# Designing an antibody against a GYD domain protein

The target is a GYD domain-containing protein from Bacteria candidate phyla: MKKKNFVVLMKMTEKGLNVGKDTPKWIRKAIEDFKKMEGATLNGFYKVMGDNDFLALIEVDDDETALAFVMLLSSTGYVRTTTLKAFTLDQLDEAIDKIS

The starting antibody Fv, numbered sequentially along each chain: VH: QVQLVQSGAEVKKPGSSVKVSCKASGGSSKLYLLGWVRQAPGQGLEWVGSVLMLFGSPNYARKFQGRVTITADKSSNIAYMELTSLRFEDTAVYYCARTPFYQYEDGDTAGIGGMDVWGQGTTVTVSS VL: QSALTQPPSASGSPGQSVTISCTGTYNNIGYGDFVSWYQQHAGKVPKLMIFEVSKRPSGVPDRFSGSKSGNTASLTVSGLQAEDEADYYCSSLDPIDFVEVFGGGTKLTVL

All structures here are computed, so every effect on binding is a prediction rather than a measurement.

## Heavy-chain D108Y

For the D108Y variant, predicted affinity holds steady. This CDR-H3 aspartate forms a salt bridge with target R80. Tyrosine gives up the charge, rests against R80 and gains backbone hydrogen bonds to target T81, apparently an even trade. The starting sequence remains the working design.

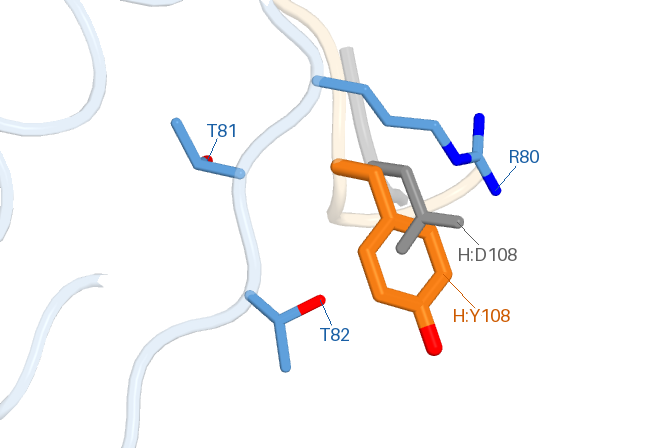
Heavy-chain D108Y beside target R80, T81 and T82, with the old side chain gray, the new one orange and target residues blue. Throughout, dashed lines are the polar contacts of just the one model drawn; the discussion ignores those that don't recur across predictions.

## Heavy-chain D108E and light-chain I96L

With these swaps applied, binding is presumably maintained. The longer glutamate keeps the bridge to target R80 and adds backbone hydrogen bonds to T81. In CDR-L3, leucine meets target W26 and Y78 just as isoleucine does. Neither conservative change is kept.

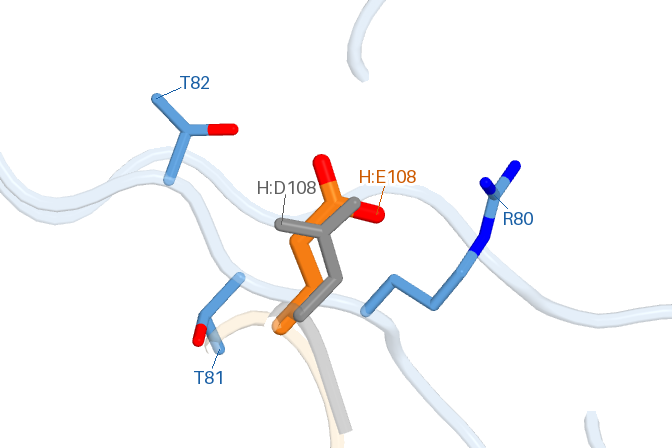
Heavy-chain D108E with target R80, T81 and T82.

## Heavy-chain L54I/F101I/G111T

Predicted affinity shows no real departure from the working design. Isoleucine 54 in CDR-H2 preserves the contact with target M37. In CDR-H3, the smaller isoleucine 101 only grazes target L72 and S75, where phenylalanine sat snugly, and threonine 111 stays at the fringe of S75. Heavy-chain D108 also loses its salt bridge. The contacts don't explain why these losses cost so little, and the swaps are set aside.

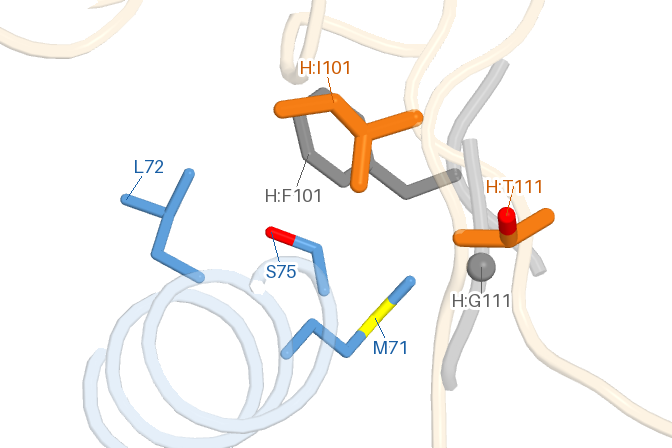
Heavy-chain F101I/G111T near target M71, L72 and S75.

## Heavy-chain L31I/D108E and light-chain D33N

For this variant, computed affinity stays level. In CDR-H1, isoleucine 31 keeps target A68 and M71 but trades L72 for E64 and L67. Glutamate 108 hydrogen-bonds to target T81 in place of the R80 bridge, while the neutral asparagine in CDR-L1 gives up the bridge to target K15. The new contacts may offset the lost charge pairs. Nothing carries forward.

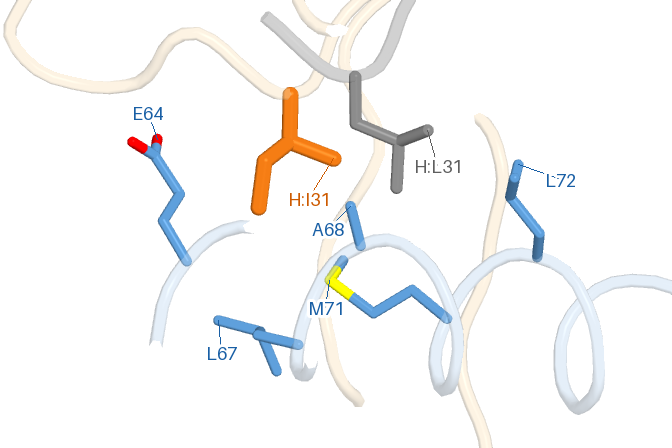
Heavy-chain L31I with target E64, L67, A68, M71 and L72.

## Heavy-chain K30R/F101S

With K30R/F101S applied, binding is presumably much reduced. The complex cannot be modeled reliably, so only the old contacts offer clues. Heavy-chain K30 merely brushes target E64, whereas F101 covers L72 and S75. A small polar serine could leave that patch exposed, though the two swaps cannot be separated. Both are dropped.

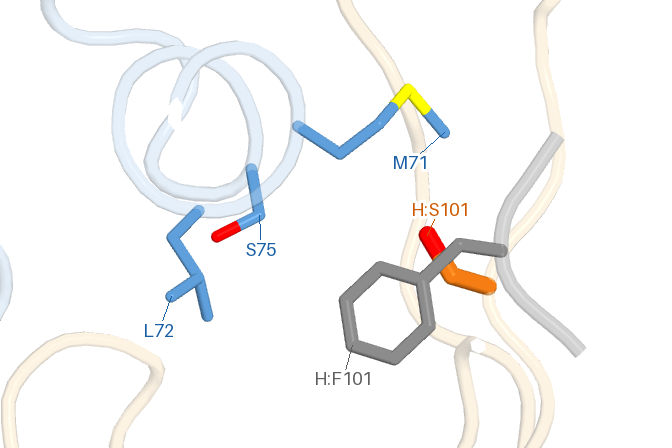
Heavy-chain F101S near target M71, L72 and S75.

## Heavy-chain L31G and light-chain F34L

The prediction is a steep decline from the working design, with no dependable binding geometry. Heavy-chain L31 normally lies against target A68, M71 and L72, while light-chain F34 only skims S75. Glycine removes a hydrophobic side chain and loosens the backbone, a plausible but unproven cause. The pair is discarded.

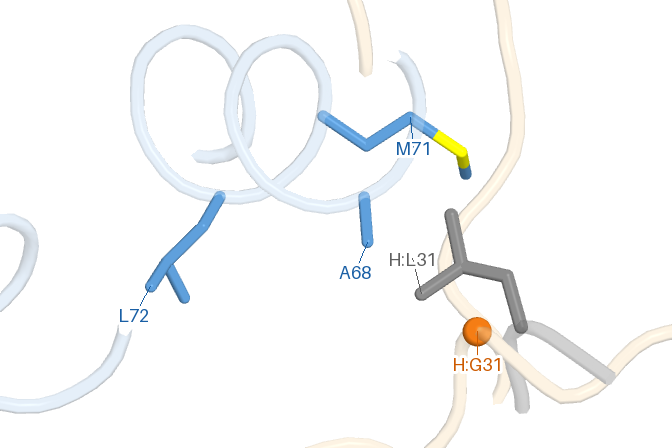
Heavy-chain L31G beside target A68, M71 and L72.

## Heavy-chain L52I/T109Y

For the L52I/T109Y variant, predicted affinity declines. In the working design, heavy-chain L52 touches target L72, and T109 touches target R80. Branching closer to the backbone at 52 or adding a bulky ring at 109 might spoil the fit, but the modeled placement is too uncertain to say. Neither stays.

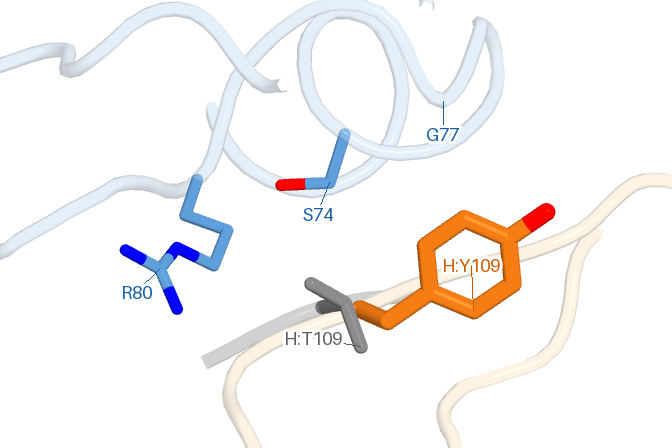
Heavy-chain T109Y with target S74, G77 and R80.

## Heavy-chain G111S and light-chain Y31R

With these swaps applied, binding is presumably enhanced. The CDR-L1 tyrosine hydrogen-bonds to target K15 and leans on K15 and V19. Arginine exchanges all that for a salt bridge with target D22. Serine 111, like glycine, hardly reaches target S75. Elsewhere, heavy-chain L52 and S57 gain contact with target D33, and S57 with K36.

The new charge pair is an appealing explanation, but neither swap is tested alone. Both enter the working design.

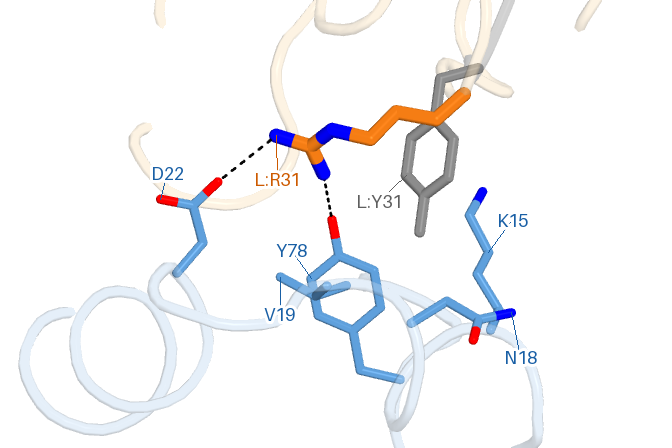
Light-chain Y31R among target K15, N18, V19, D22 and Y78.

## Heavy-chain G107I

Expected affinity matches that of the working design. Neither glycine nor isoleucine makes a lasting target contact from this CDR-H3 position, so the added hydrophobic surface seems to go unused here. Small contact gains and losses elsewhere leave no net benefit, and glycine stays.

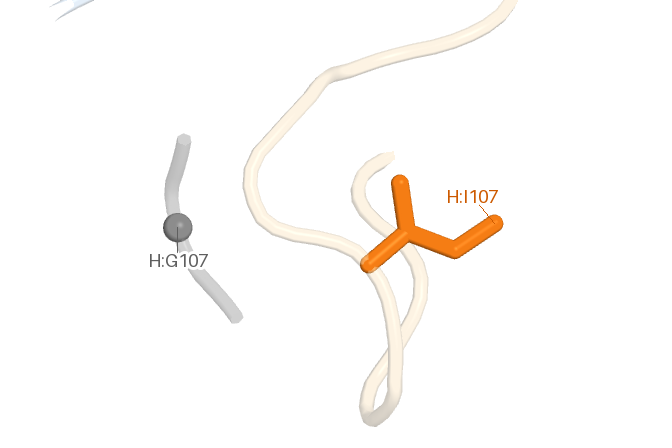
Heavy-chain G107I, with the old binder laid onto the new pose and no target residue close enough to draw.

## Heavy-chain F101L

For the F101L variant, modeled affinity declines. Leucine still reaches target L72 and S75, but heavy-chain D108 loses a backbone hydrogen bond to target T81, and light-chain F98 leaves target K29. The ring may help seat the neighboring loops, although isoleucine was tolerated here alongside other swaps in an earlier background. Phenylalanine is retained.

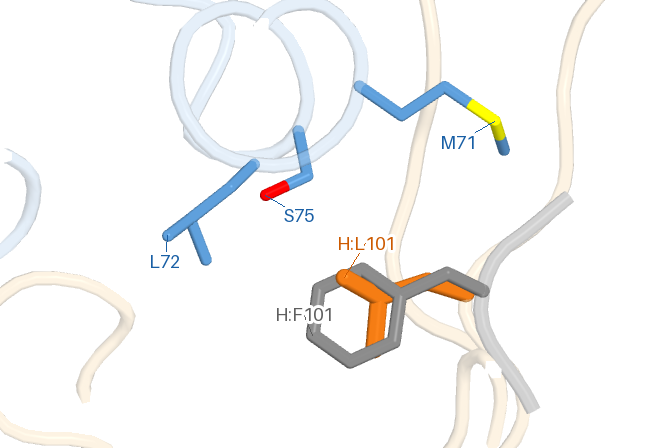
Heavy-chain F101L against target M71, L72 and S75.

## Heavy-chain L54W/G107I/T109S

With L54W/G107I/T109S applied, binding is presumably stronger. Leucine 54 reaches only target M37, while tryptophan's broad ring also spans E64, T65 and A68. Isoleucine 107 now nestles against target L67, V70 and M71, and its backbone hydrogen-bonds to S74. Serine 109 turns a simple contact with target R80 into a hydrogen bond. Heavy-chain D108 engages target T81 and T82 more closely, though L52 and S57 lose some contact around target D33.

G107I made no difference alone, so its new contacts appear to depend on its companions. All three join the working design.

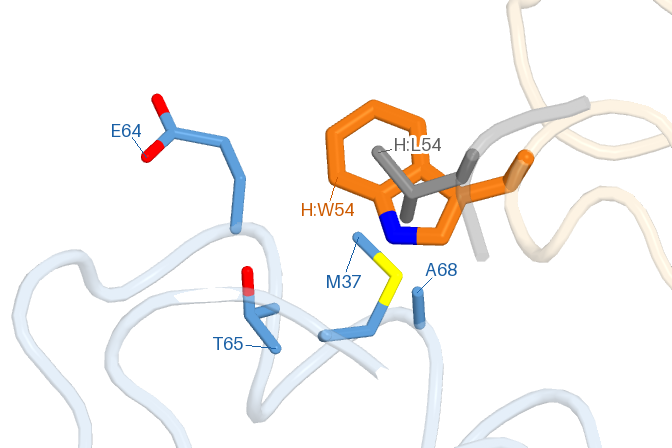
Heavy-chain L54W with target M37, E64, T65 and A68.

## Heavy-chain F55W

The forecast for F55W is weaker binding than the working design. This CDR-H2 phenylalanine sits among target D33, F34, M37, A68 and L72. Tryptophan keeps all but F34, while heavy-chain D108 loses contacts with target T82 and T83. The larger ring may shift how the antibody sits, and it is not adopted.

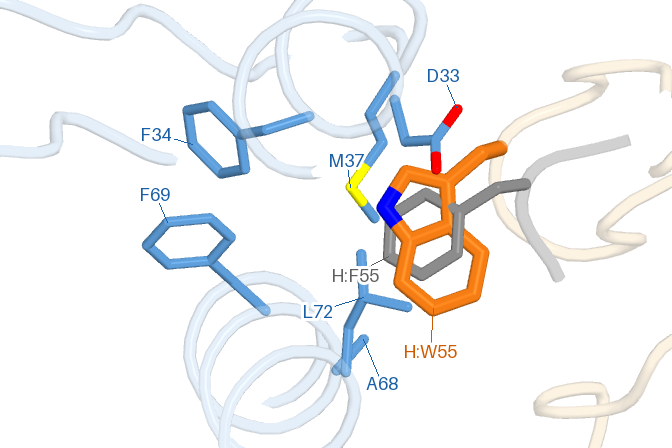
Heavy-chain F55W amid target D33, F34, M37, A68, F69 and L72.

## Heavy-chain F55L

For the F55L variant, predicted affinity falls sharply. Leucine keeps target D33 and M37 and adds K36, but lets go of F34, A68 and L72. Its neighbors shift too: heavy-chain W54 trades target E64 for L72, L52 loses L72, and S57 loses a hydrogen bond to target D33. This wider disturbance of CDR-H2 may be the real cost. The swap is rejected.

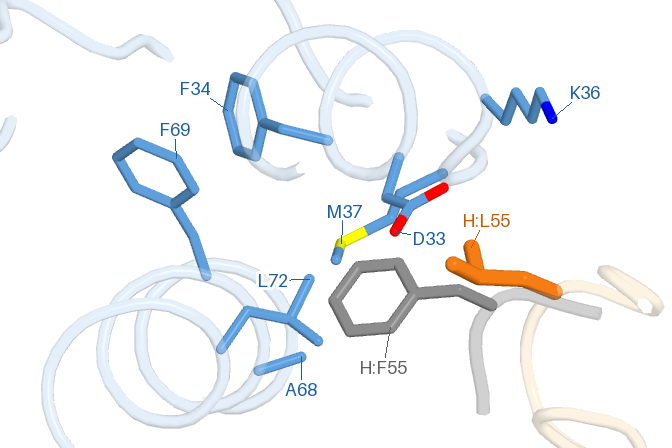
Heavy-chain F55L with target D33, F34, K36, M37, A68, F69 and L72.

## Heavy-chain F55P

With F55P applied, binding is presumably enhanced. Proline touches target D33, K36 and M37, exactly as leucine did, so its own contacts cannot explain the difference. This time the neighbors keep their grip, and heavy-chain L31 gains target L72 while L52 gains target D33, against small losses in the CDR3 loops. Proline restricts the backbone and may hold CDR-H2 in a suitable shape. It becomes part of the working design.

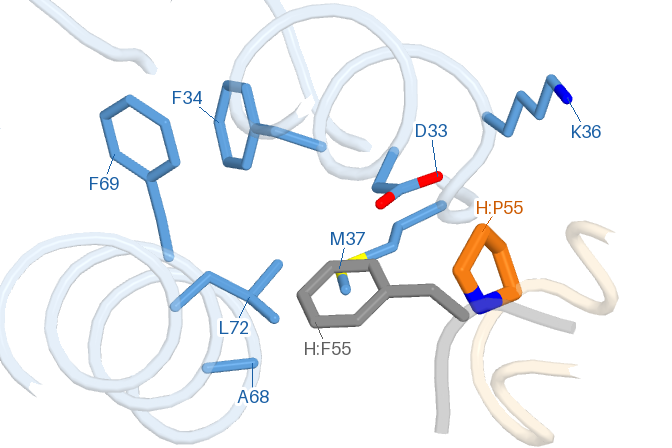
Heavy-chain F55P among target D33, F34, K36, M37, A68, F69 and L72.

## Heavy-chain W54P/P55F and light-chain N28D

Computed affinity drops below the working design's. Proline 54 touches only target M37, surrendering tryptophan's reach to E64, T65 and A68. The restored phenylalanine 55 recovers target F34 and A68, and light-chain position 28 has no stable contact either way. Undoing two earlier swaps together probably accounts for the loss, and proline seems not to offer the same benefit one position over. None is kept.

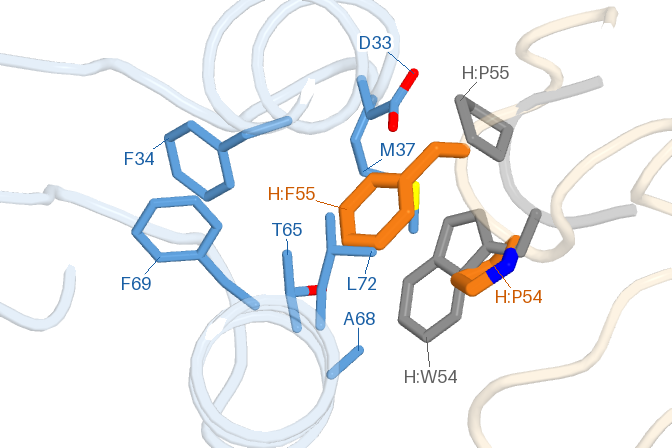
Heavy-chain W54P/P55F near target D33, F34, M37, T65, A68, F69 and L72.

## Heavy-chain L52Q and light-chain I96L

For this variant, expected affinity declines steeply. Polar glutamine only brushes target D33 and L72, where leucine fitted closely. Light-chain leucine 96 keeps target W26 and Y78 but loses D22 and K25, and heavy-chain I107 and A110 lose their backbone hydrogen bonds to target S74. Since I96L was tolerated in an earlier combination, L52Q is the likelier cause. Both are dropped.

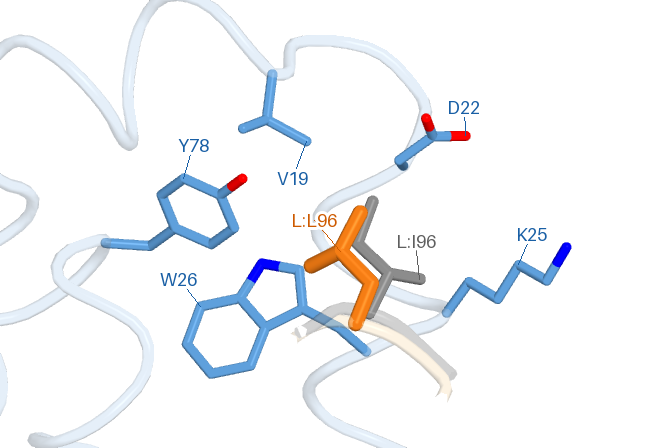
Light-chain I96L with target V19, D22, K25, W26 and Y78.

## Heavy-chain D108N and light-chain F98I

With these swaps applied, binding is presumably unchanged. Aspartate 108 now hydrogen-bonds to target T81 and T83. Asparagine loses T83 but bonds to T81 through its backbone and touches R80, again suggesting that charge is optional here. In CDR-L3, isoleucine takes over phenylalanine's contact with target K29. The working design stays as it is.

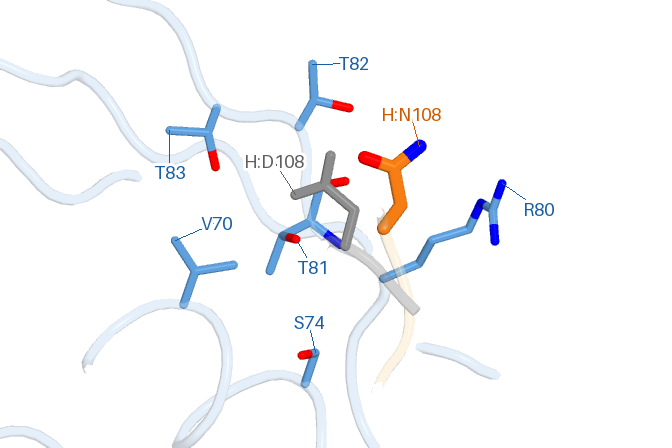
Heavy-chain D108N near target V70, S74, R80, T81, T82 and T83.

## Heavy-chain L52K/F101H/A110L

The prediction is a large decline from the working design, and no trustworthy complex emerges. Lysine and histidine bring charge or polarity to positions that cover target L72. Leucine adds bulk where alanine fits against target M71, S74 and S75. Any of these could be responsible, and none carries forward.

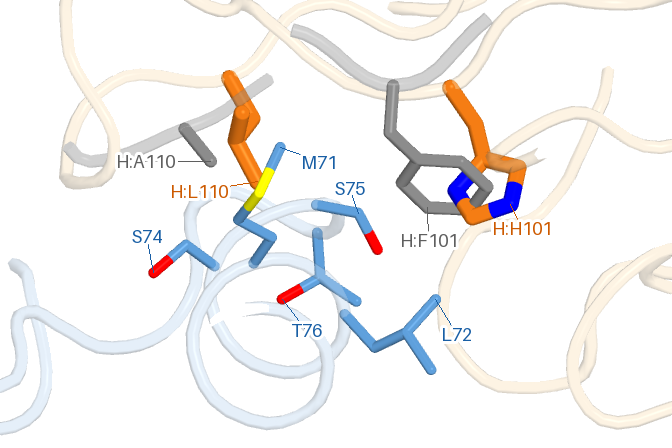
Heavy-chain F101H/A110L beside target M71, L72, S74, S75 and T76.

## The final design and what the target wants

The best design overall combines heavy-chain L54W/F55P/G107I/T109S/G111S with light-chain Y31R: VH: QVQLVQSGAEVKKPGSSVKVSCKASGGSSKLYLLGWVRQAPGQGLEWVGSVLMWPGSPNYARKFQGRVTITADKSSNIAYMELTSLRFEDTAVYYCARTPFYQYEDIDSASIGGMDVWGQGTTVTVSS VL: QSALTQPPSASGSPGQSVTISCTGTYNNIGRGDFVSWYQQHAGKVPKLMIFEVSKRPSGVPDRFSGSKSGNTASLTVSGLQAEDEADYYCSSLDPIDFVEVFGGGTKLTVL

Its modeled interface is confident, and it is predicted to bind far better than the start.

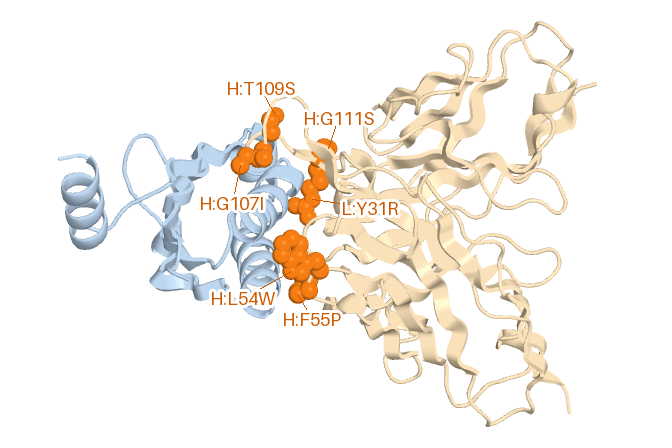
The final complex, with the target pale blue, the binder pale orange and changed side chains as orange spheres.

The predictions favor hydrophobic cover along the target helix from L67 to S75, supplied by heavy-chain L31, L52, F101, I107, a small A110 and I112. In CDR-H2, they favor a broad tryptophan at 54, reaching from target M37 to A68, followed by proline at 55. Nearby, heavy-chain S57 and N59 offer hydrogen bonds to target D33, K36 and K29.

The light chain contributes complementary charges, R31 for target D22 and D33 for target K15, plus nonpolar P95 and I96 around target W26 and Y78. Heavy-chain 108, beside the target strand at T81, is forgiving and accepts both acidic and neutral side chains.

The swaps to avoid are leucine or tryptophan at heavy-chain 55 and leucine at 101. On evidence from combined swaps only, the predictions also discourage glycine at heavy-chain 31, polar residues at 52 or 101, and added bulk at 109 or 110.